# Exploring a minibinder for a Bacillales post-transcriptional regulator

The target is a post-transcriptional regulator from Bacillales, or possibly one domain of it.

Target sequence: MNVGHEYDRFRTLVKPALESKLNEFRLLGYEKITEQELWDFLTKKKWKKVREEIHLYQIVQEILSVQVNEYMNFATVEAFKLTDFDINSEESRKELLK

Starting minibinder: SIKEIIKLLKPPAEDLEDDIEEFERLIEEVEKKKKNGSEEEEILDALYVFLLVAQYELKKVKEMIKKLEEEEEEEEEEEQ

Structure prediction before any mutation:
Amino acid sequence: MNVGHEYDRFRTLVKPALESKLNEFRLLGYEKITEQELWDFLTKKKWKKVREEIHLYQIVQEILSVQVNEYMNFATVEAFKLTDFDINSEESRKELLK
Amino acid sequence: SIKEIIKLLKPPAEDLEDDIEEFERLIEEVEKKKKNGSEEEEILDALYVFLLVAQYELKKVKEMIKKLEEEEEEEEEEEQ
């Protein structure tokens, strides 16, 4: 069972902001990013440290402030974690020797 | 052309301005009713989310229009 985030209780309420940001990503050519992937970025990186007093408008503003390159940097790091970067693999060695 | 793109963006901006005005009006109406109840707080929260999103989208459209107008001005100066 995954441990939830303190802001998960707002997710349904702020869905219009999530959809607006996802539409923005799609216009920039990133059609495959899902709501869950965006929420993971928000909870794991942007909201890693929870504020003592958070208001709904602040959550909306933070969702809307996400830039696609911020997300893509996070997604790239997460992809390395999932693929288990291996110094012995041919692909990993090529990347290091560039 | 840059002028044609600007023309396509102005109706969506006007629609967003109208939406913002309507959300502000609805918020005001609900706030009058909430005097003695907490159920209106959930409705107000939802309306504020829609208002904030509409304001953000309008800001983005206006920034796009402004950037295109600046590019149009630069092209006119280079032709002179």
């Amino acid at each position: 069972m995954n441990v939830g985030h303190e802001y998960d209780r707002f997710r349904t309420l702020v869905k219009p902001a999530l959809e607006s940001k996802l539409n923005e990503f799609r216009l920039l050519g990133y059609e495959k990013i899902t709501e869950q992937e965006l929420w993971d970025f928000l909870t794991k990186k942007k909201w890693k440290k929870v504020r003592e007093e958070i208001h709904l408008y602040q959550i909306v503003q933070e969702i809307l402030s996400v830039q696609v390159n911020e997300y893509m940097n996070f997604a790239t790091v997460e992809a390395f974690k999932l693929t288990d970067f291996d110094i012995n693999s041919e692909e990993s060695r090529k990347e290091l020797l560039k | 052309s840059i002028k044609e793109i600007i023309k396509l963006l102005k109706p969506p901006a006007e629609d967003l301005e109208d939406d913002i005005e309507e959300f502000e009006r609805l918020i005001e109406e609900v706030e009058k009713k909430k005097k003695n109840g907490s159920e209106e707080e959930e409705i107000l929260d939802a309306l504020y989310v829609f208002l904030l999103v509409a304001q953000y989208e309008l800001k983005k459209v206006k920034e796009m229009i402004k950037k295109l107008e600046e590019e149009e001005e630069e092209e006119e100066e280079e032709e002179q």

Every structure and binding change described here is a computer prediction, not an experimental observation.

## V53I and Y56F

What happens when V53I and Y56F are made in the binder's second helix? The variant ranks lower in silico. Isoleucine adds a carbon at position 53, and phenylalanine removes the hydroxyl of Tyr56. Neither the starting design nor this variant can be placed reliably on the target, so contacts cannot explain the drop. The starting design remains the parent sequence.

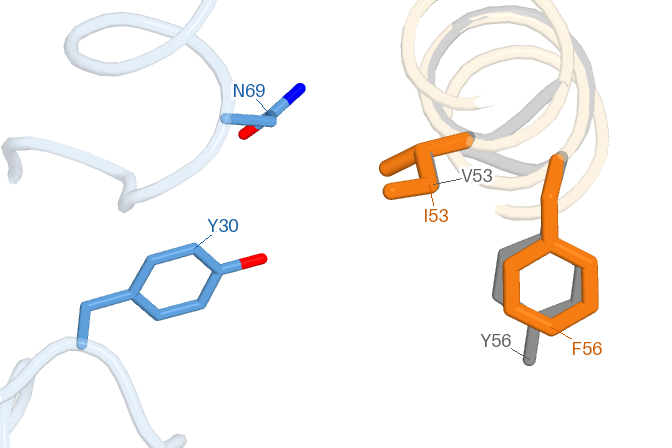
Y56F and V53I near target Tyr30 and Asn69, with the old binder overlaid on the new pose, old side chains in gray, new ones in orange and target residues in blue. Dashes in these pictures mark polar contacts in a single prediction; the text goes by what most predictions agree on, which may be fewer bonds.

## D45L and E57Q

How does the binder respond to D45L and E57Q? It is expected to be a weaker binder. Each replacement removes a negative charge from the second helix, but the binding position stays uncertain, and both are dropped.

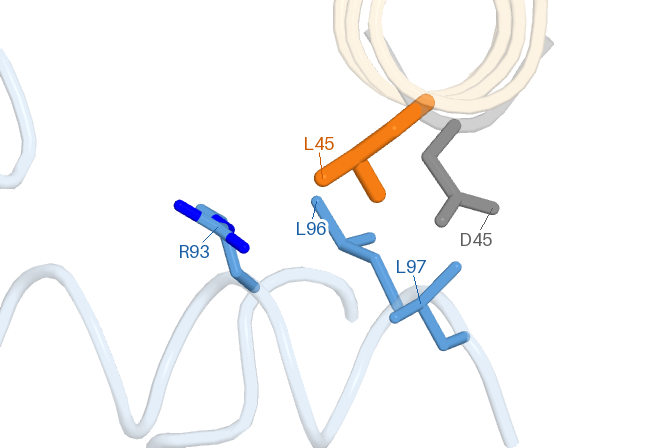
D45L near target Arg93, Leu96 and Leu97, with the old binder overlaid on the new pose.

## V49P and L52Q

What comes of pairing V49P with L52Q? The variant underperforms in silico. Proline tends to disrupt the middle of a helix, and glutamine makes a hydrophobic position polar. Either could contribute, though there is no trustworthy pose to check. The parent sequence stays.

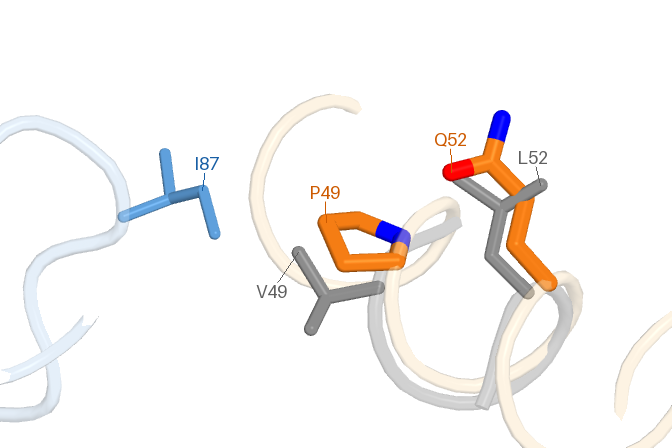
V49P and L52Q near target Ile87, with the old binder overlaid on the new pose.

## D45I, A46E and V49F

What do D45I, A46E and V49F do together? They are expected to hurt binding. The acidic group moves one position along the second helix, and a large ring replaces a compact valine. With the docking still unresolved, the cause is unclear, and none is kept.

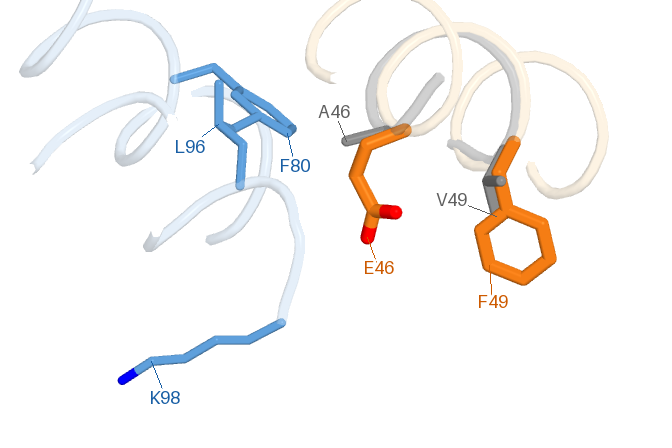
V49F and A46E near target Phe80, Leu96 and Lys98, with the old binder overlaid on the new pose.

## D45L and F50L

How does D45L fare alongside F50L? The predicted ranking is essentially unchanged. Leucine takes the place of both an acid and an aromatic ring on the second helix, without yielding a dependable pose. The starting design is still the parent sequence.

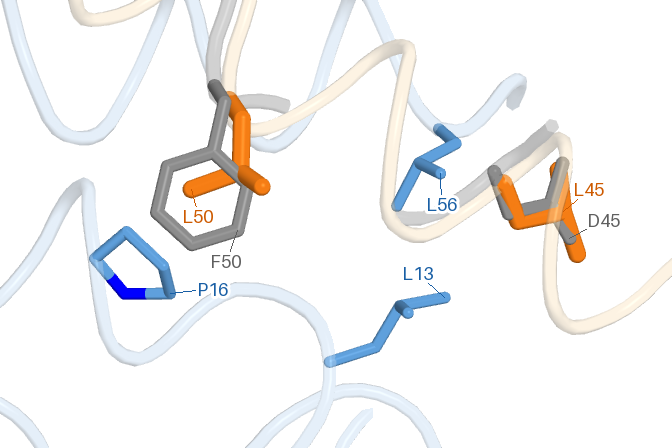
D45L and F50L with target Leu13, Pro16 and Leu56.

## S38P and F50M

What is the effect of S38P with F50M? The modelled interface improves, and the binder now takes up a defined position on the target.

Binder Met50 packs against target Pro16, where a flexible, nonpolar side chain can adapt to the proline ring. Binder Pro38 makes no lasting target contact. It sits at the start of the second helix, where proline is much better tolerated than in the middle, and may steady the fold. Their contributions cannot be separated, and both enter the parent sequence.

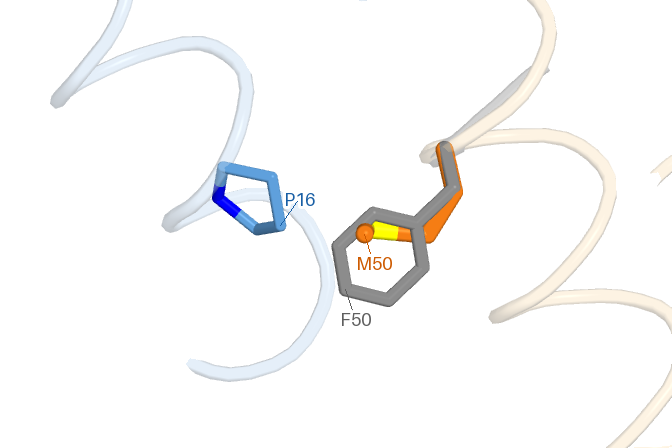
F50M beside target Pro16.

## A46W and E57T

Where do A46W and E57T take the design? It ranks far lower in silico and loses its reliable pose.

In the parent sequence, binder Ala46 only grazes target Leu13, while binder Glu57 hydrogen-bonds to target Ser20. Tryptophan may be too bulky for the first spot, and threonine may be too short to reach the serine. Neither replacement is retained.

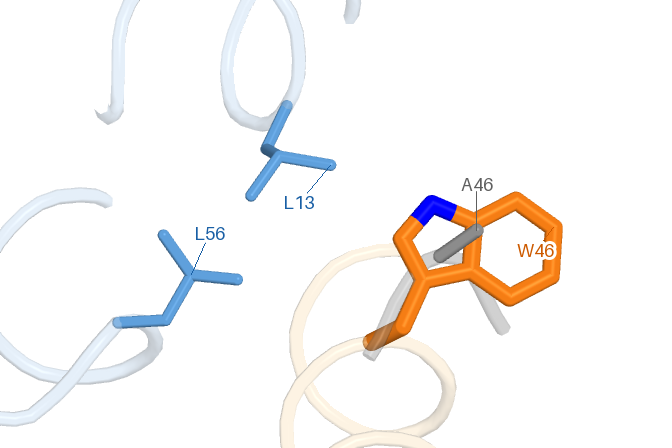
A46W with target Leu13 and Leu56.

## E4A and D15Q

What follows from E4A and D15Q in the binder's first helix? The variant outperforms the parent sequence in silico.

Neither position holds a steady target contact before or after, so contacts do not explain the gain. Both replacements remove negative charge from a very acidic binder and introduce residues comfortable in a helix, which might benefit the fold. Both are carried forward.

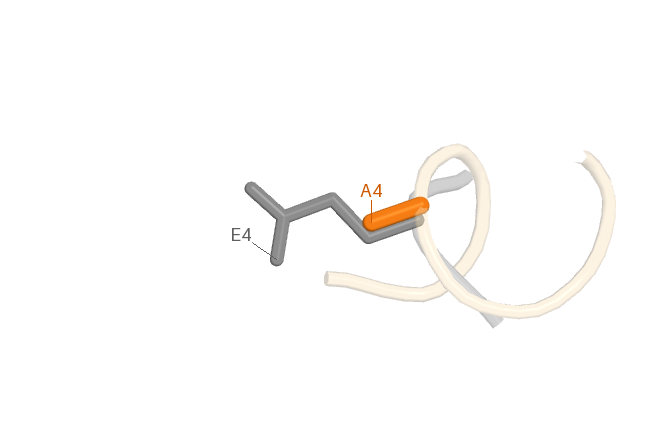
E4A, with no target residue close enough to be drawn.

## D45I, V49I and L52F

How does the interface respond to D45I, V49I and L52F? In the model it deteriorates sharply, leaving no credible pose.

All three alter residues that pack against the target. Binder Asp45 rests on target Leu13 and Leu56, binder Val49 on target Pro16, Leu56 and Val60, and binder Leu52 on target Tyr57 and Val60. More hydrophobic bulk might seem suited to this largely nonpolar patch, but the larger side chains may overfill it. The parent sequence is unchanged.

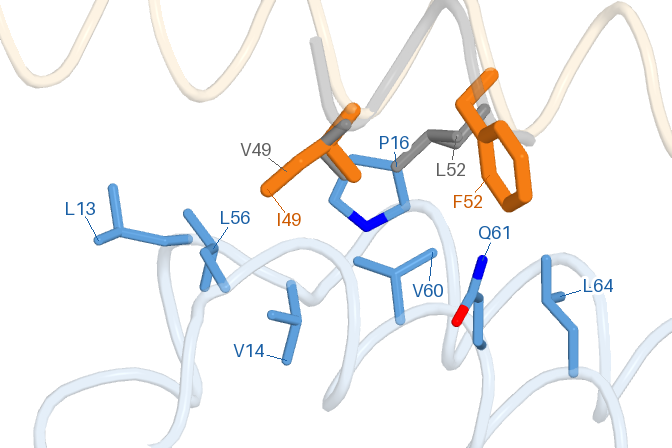
V49I and L52F with target Leu13, Pro16, Leu56, Val60 and neighbors.

## V49M and E57A

What does V49M do in combination with E57A? The variant is expected to be a much weaker binder, and its placement becomes uncertain.

Methionine is longer than binder Val49 and may fit poorly among target Pro16, Leu56 and Val60. Alanine has no side-chain group to continue the hydrogen bond from binder Glu57 to target Ser20. Either could account for the loss, and both are discarded.

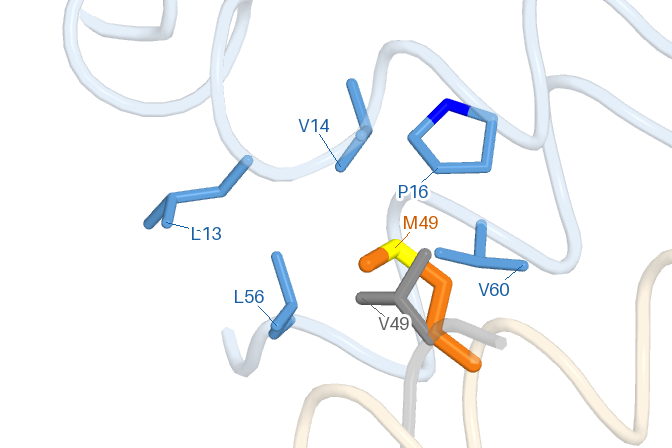
V49M with target Leu13, Val14, Pro16, Leu56 and Val60.

## Q15D and M50F

What if Q15D and M50F restore two of the starting residues? The variant ranks lower in the predictions.

Binder position 15 has no steady target contact either way. In the current parent sequence, Met50 has also slipped out of steady contact, whereas Phe50 packs against target Pro16. An added contact therefore does not guarantee a better design. The result is consistent with a benefit from Gln15, Met50 or both, and both stay.

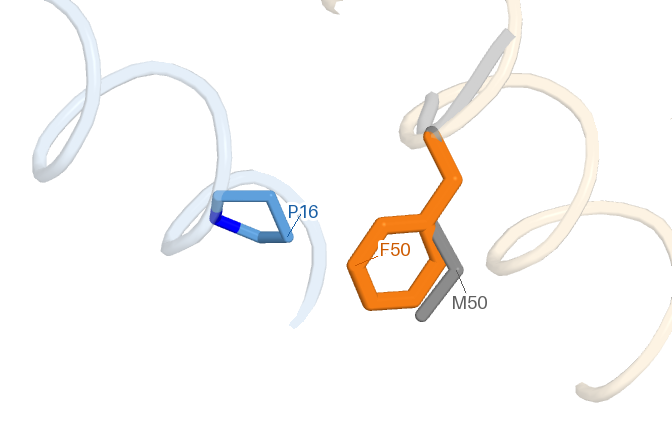
M50F beside target Pro16.

## D45R, L52V and Y56K

What is the result of D45R, L52V and Y56K? The variant underperforms badly in silico and cannot be docked with confidence.

Binder Tyr56 does two jobs, hydrogen-bonding to target Lys21 and Glu24 while packing against target Leu64. Lysine lacks its ring and could be repelled by Lys21. Valine at binder position 52 has less reach toward target Tyr57 and Val60, and arginine at 45 brings a long, charged chain to target Leu13 and Leu56. Any of these could matter, and none is adopted.

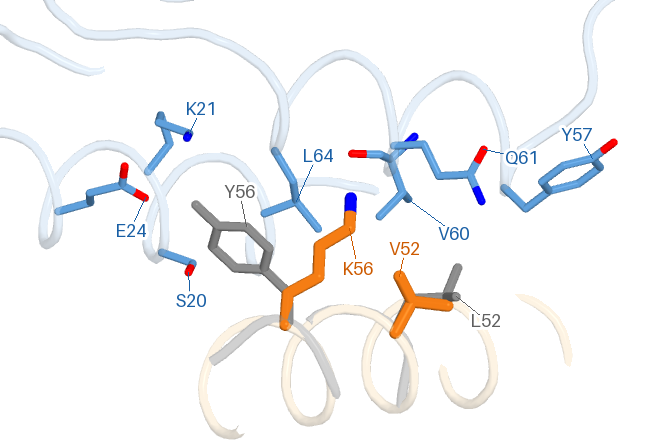
Y56K and L52V overlaid on the earlier design's pose, with target Lys21, Glu24, Tyr57, Val60, Leu64 and neighbors.

## V49I and L52Y

How do V49I and L52Y work out? They are expected to hurt binding severely, and the pose is no longer dependable.

Binder Val49 and Leu52 both lean on target Val60, so enlarging them together may crowd that spot. This echoes the variant containing V49I and L52F, but since V49I appears in both, the aromatic rings cannot be singled out. Val49 and Leu52 remain.

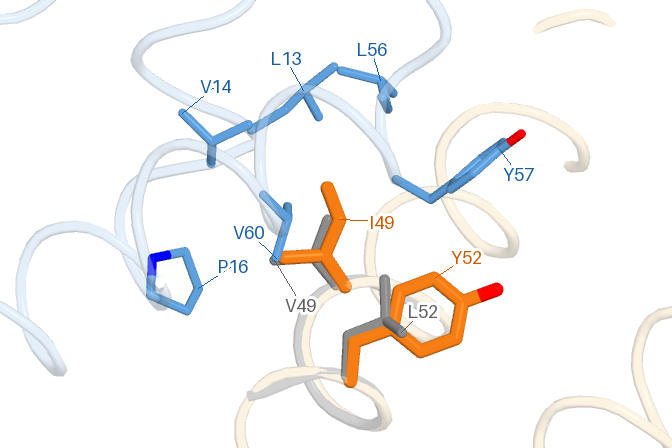
V49I and L52Y with target Pro16, Leu56, Tyr57, Val60 and neighbors.

## D45M and V53T

What happens with D45M and V53T? The modelled interface deteriorates greatly, although the binder keeps a defined pose.

Binder Met45 packs against target Leu13 and Leu56, just as Asp45 does. At binder position 53, valine sits firmly on target Pro16 and Ala17, whereas threonine only brushes those residues, along with Ser20, Val60 and Leu64. Binder Val49 picks up a contact with target Val14, but that does not rescue the variant.

Threonine resembles valine with one methyl exchanged for a hydroxyl, which probably suits this nonpolar spot poorly. D45M may share the responsibility, and both are left behind.

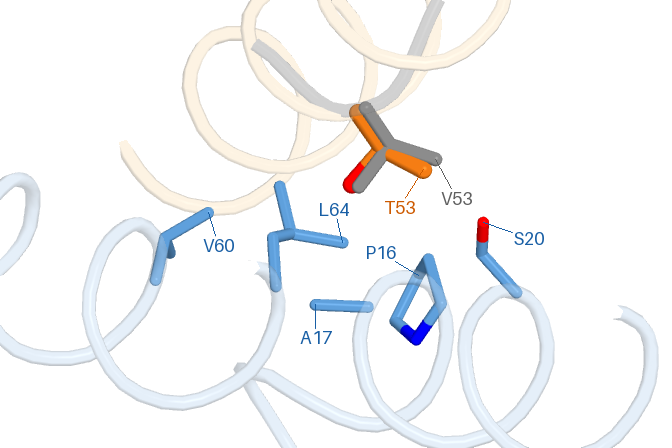
V53T with target Pro16, Ala17, Ser20, Val60 and Leu64.

## D45L, V49N and E57D

What do D45L, V49N and E57D bring? The variant ranks far lower in silico, with no reliable binding position.

Asparagine puts a polar amide where binder Val49 meets nonpolar target Pro16, Leu56 and Val60, a plausible source of the loss. Leucine also alters the binder's contact point with target Leu13 and Leu56, and aspartate shortens its hydrogen-bond partner for target Ser20. The parent sequence stands.

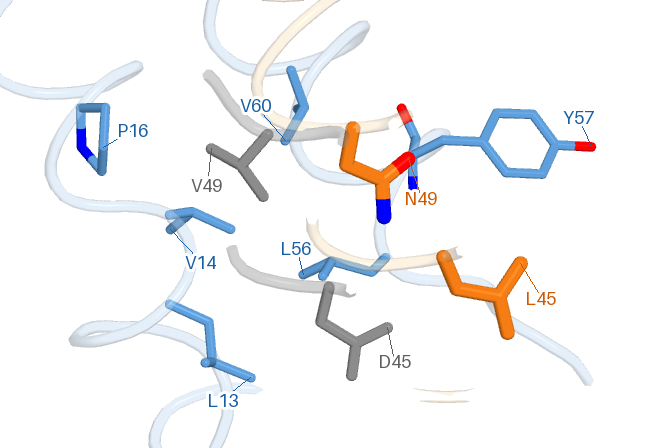
V49N and D45L with target Leu13, Pro16, Leu56, Val60 and neighbors.

## F23Y and Y48E

How does the design fare with F23Y and Y48E? It is expected to be a stronger binder.

Neither binder position, 23 in the first helix or 48 in the second, contacts the target steadily before or after. Binder Met50, however, regains its packing against target Pro16. The more polar side chains may act indirectly, by changing how the binder's helices sit together. Both join the parent sequence.

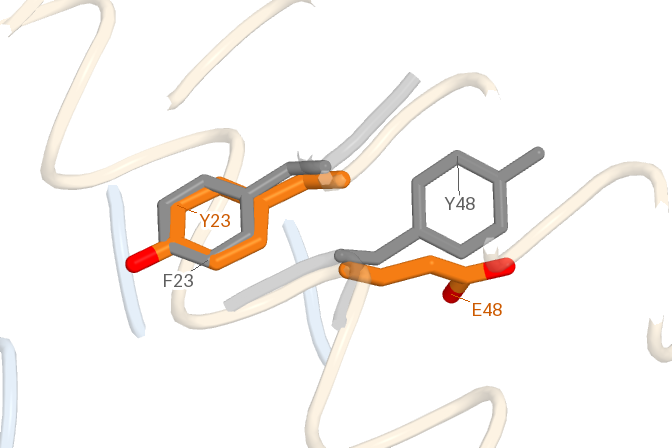
Y48E and F23Y, with no target residue close enough to be drawn.

## P12R, E14K and A46Q

What comes of P12R, E14K and A46Q? Together they are expected to help binding.

Binder positions 12 and 14 remain without steady target contacts, and Gln46 grazes target Leu13 much as alanine does, so the contacts offer little explanation. Removing a proline may regularize the first helix, and the new positive charges may offset the binder's many acids. All three replacements are kept.

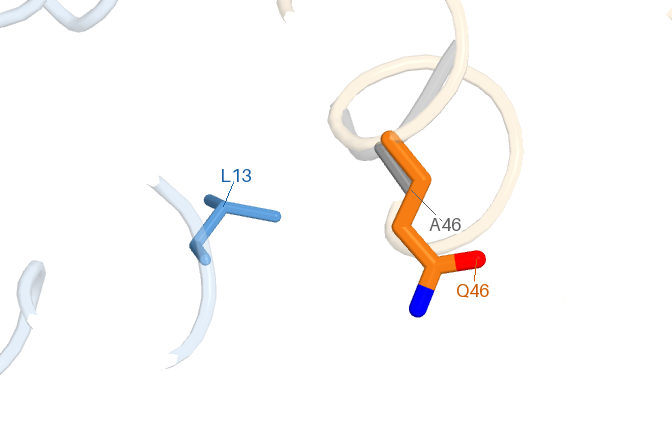
A46Q beside target Leu13.

## L52I and E57D

What is the effect of the conservative pair L52I and E57D? The variant underperforms the parent sequence in silico.

Binder Ile52 still packs against target Tyr57 and Val60, and binder Asp57 still hydrogen-bonds to target Ser20. Binder Gln46 even settles more firmly onto target Leu13. Since the partners are preserved, the cost may lie in finer geometry, or in isoleucine and aspartate being less favorable in helices than leucine and glutamate. Leu52 and Glu57 are retained.

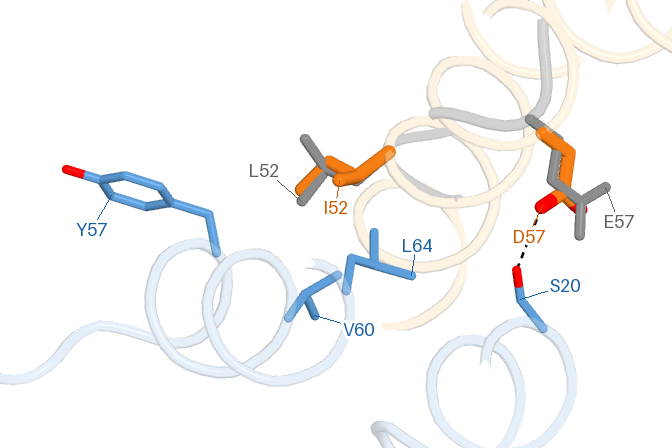
L52I and E57D with target Ser20, Tyr57, Val60 and Leu64.

## G37S, M50R and E77G

How do G37S, M50R and E77G affect the design? The computed ranking stays about level.

Binder Arg50 packs against target Pro16 as methionine does, perhaps through the nonpolar part of its long side chain. Binder position 37, in the loop, and position 77, near the end of the second helix, make no steady target contact in either form. The parent sequence is kept.

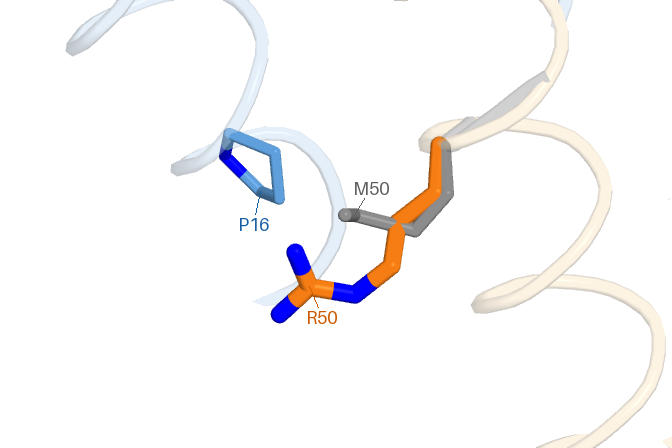
M50R beside target Pro16.

## The resulting design

The best design overall is the variant that adds P12R, E14K and A46Q to the earlier S38P, F50M, E4A, D15Q, F23Y and Y48E. It ranks far higher than the starting design in silico and has a confidently predicted interface.

Final sequence: SIKAIIKLLKPRAKQLEDDIEEYERLIEEVEKKKKNGPEEEEILDQLEVMLLVAQYELKKVKEMIKKLEEEEEEEEEEEQ

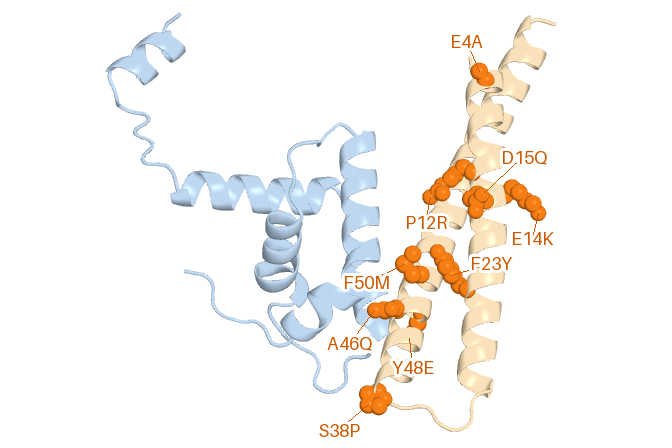
The final complex, with the target in pale blue, the binder in pale orange and side chains that differ from the start as orange spheres.

## What this target wants from a binder

The predictions favor a single binder helix lying across a mostly nonpolar patch on the target's helices. At its center, they favor modestly sized aliphatic side chains: binder Val49 against target Leu13, Pro16, Leu56 and Val60, binder Leu52 against target Tyr57 and Val60, and binder Val53 against target Pro16 and Ala17.

At one end, binder Tyr56 supplies a ring for target Leu64 and hydrogen bonds to target Lys21 and Glu24, while binder Glu57 offers a hydrogen-bond acceptor to target Ser20. At the other end, binder Asp45 rests on target Leu13 and Leu56, and no variant making it hydrophobic ranks higher. Binder position 50, beside target Pro16, looks more tolerant, with methionine retained and arginine present in a variant of similar rank.

The models argue against extra bulk at binder positions 49 and 52, polar side chains at 49 and 53, and loss of Tyr56 or Glu57. Every variant combines several replacements, so these preferences are inferences. The predicted gains come from leaving those central contacts in place while adjusting position 50 and residues with little or no contact with the target.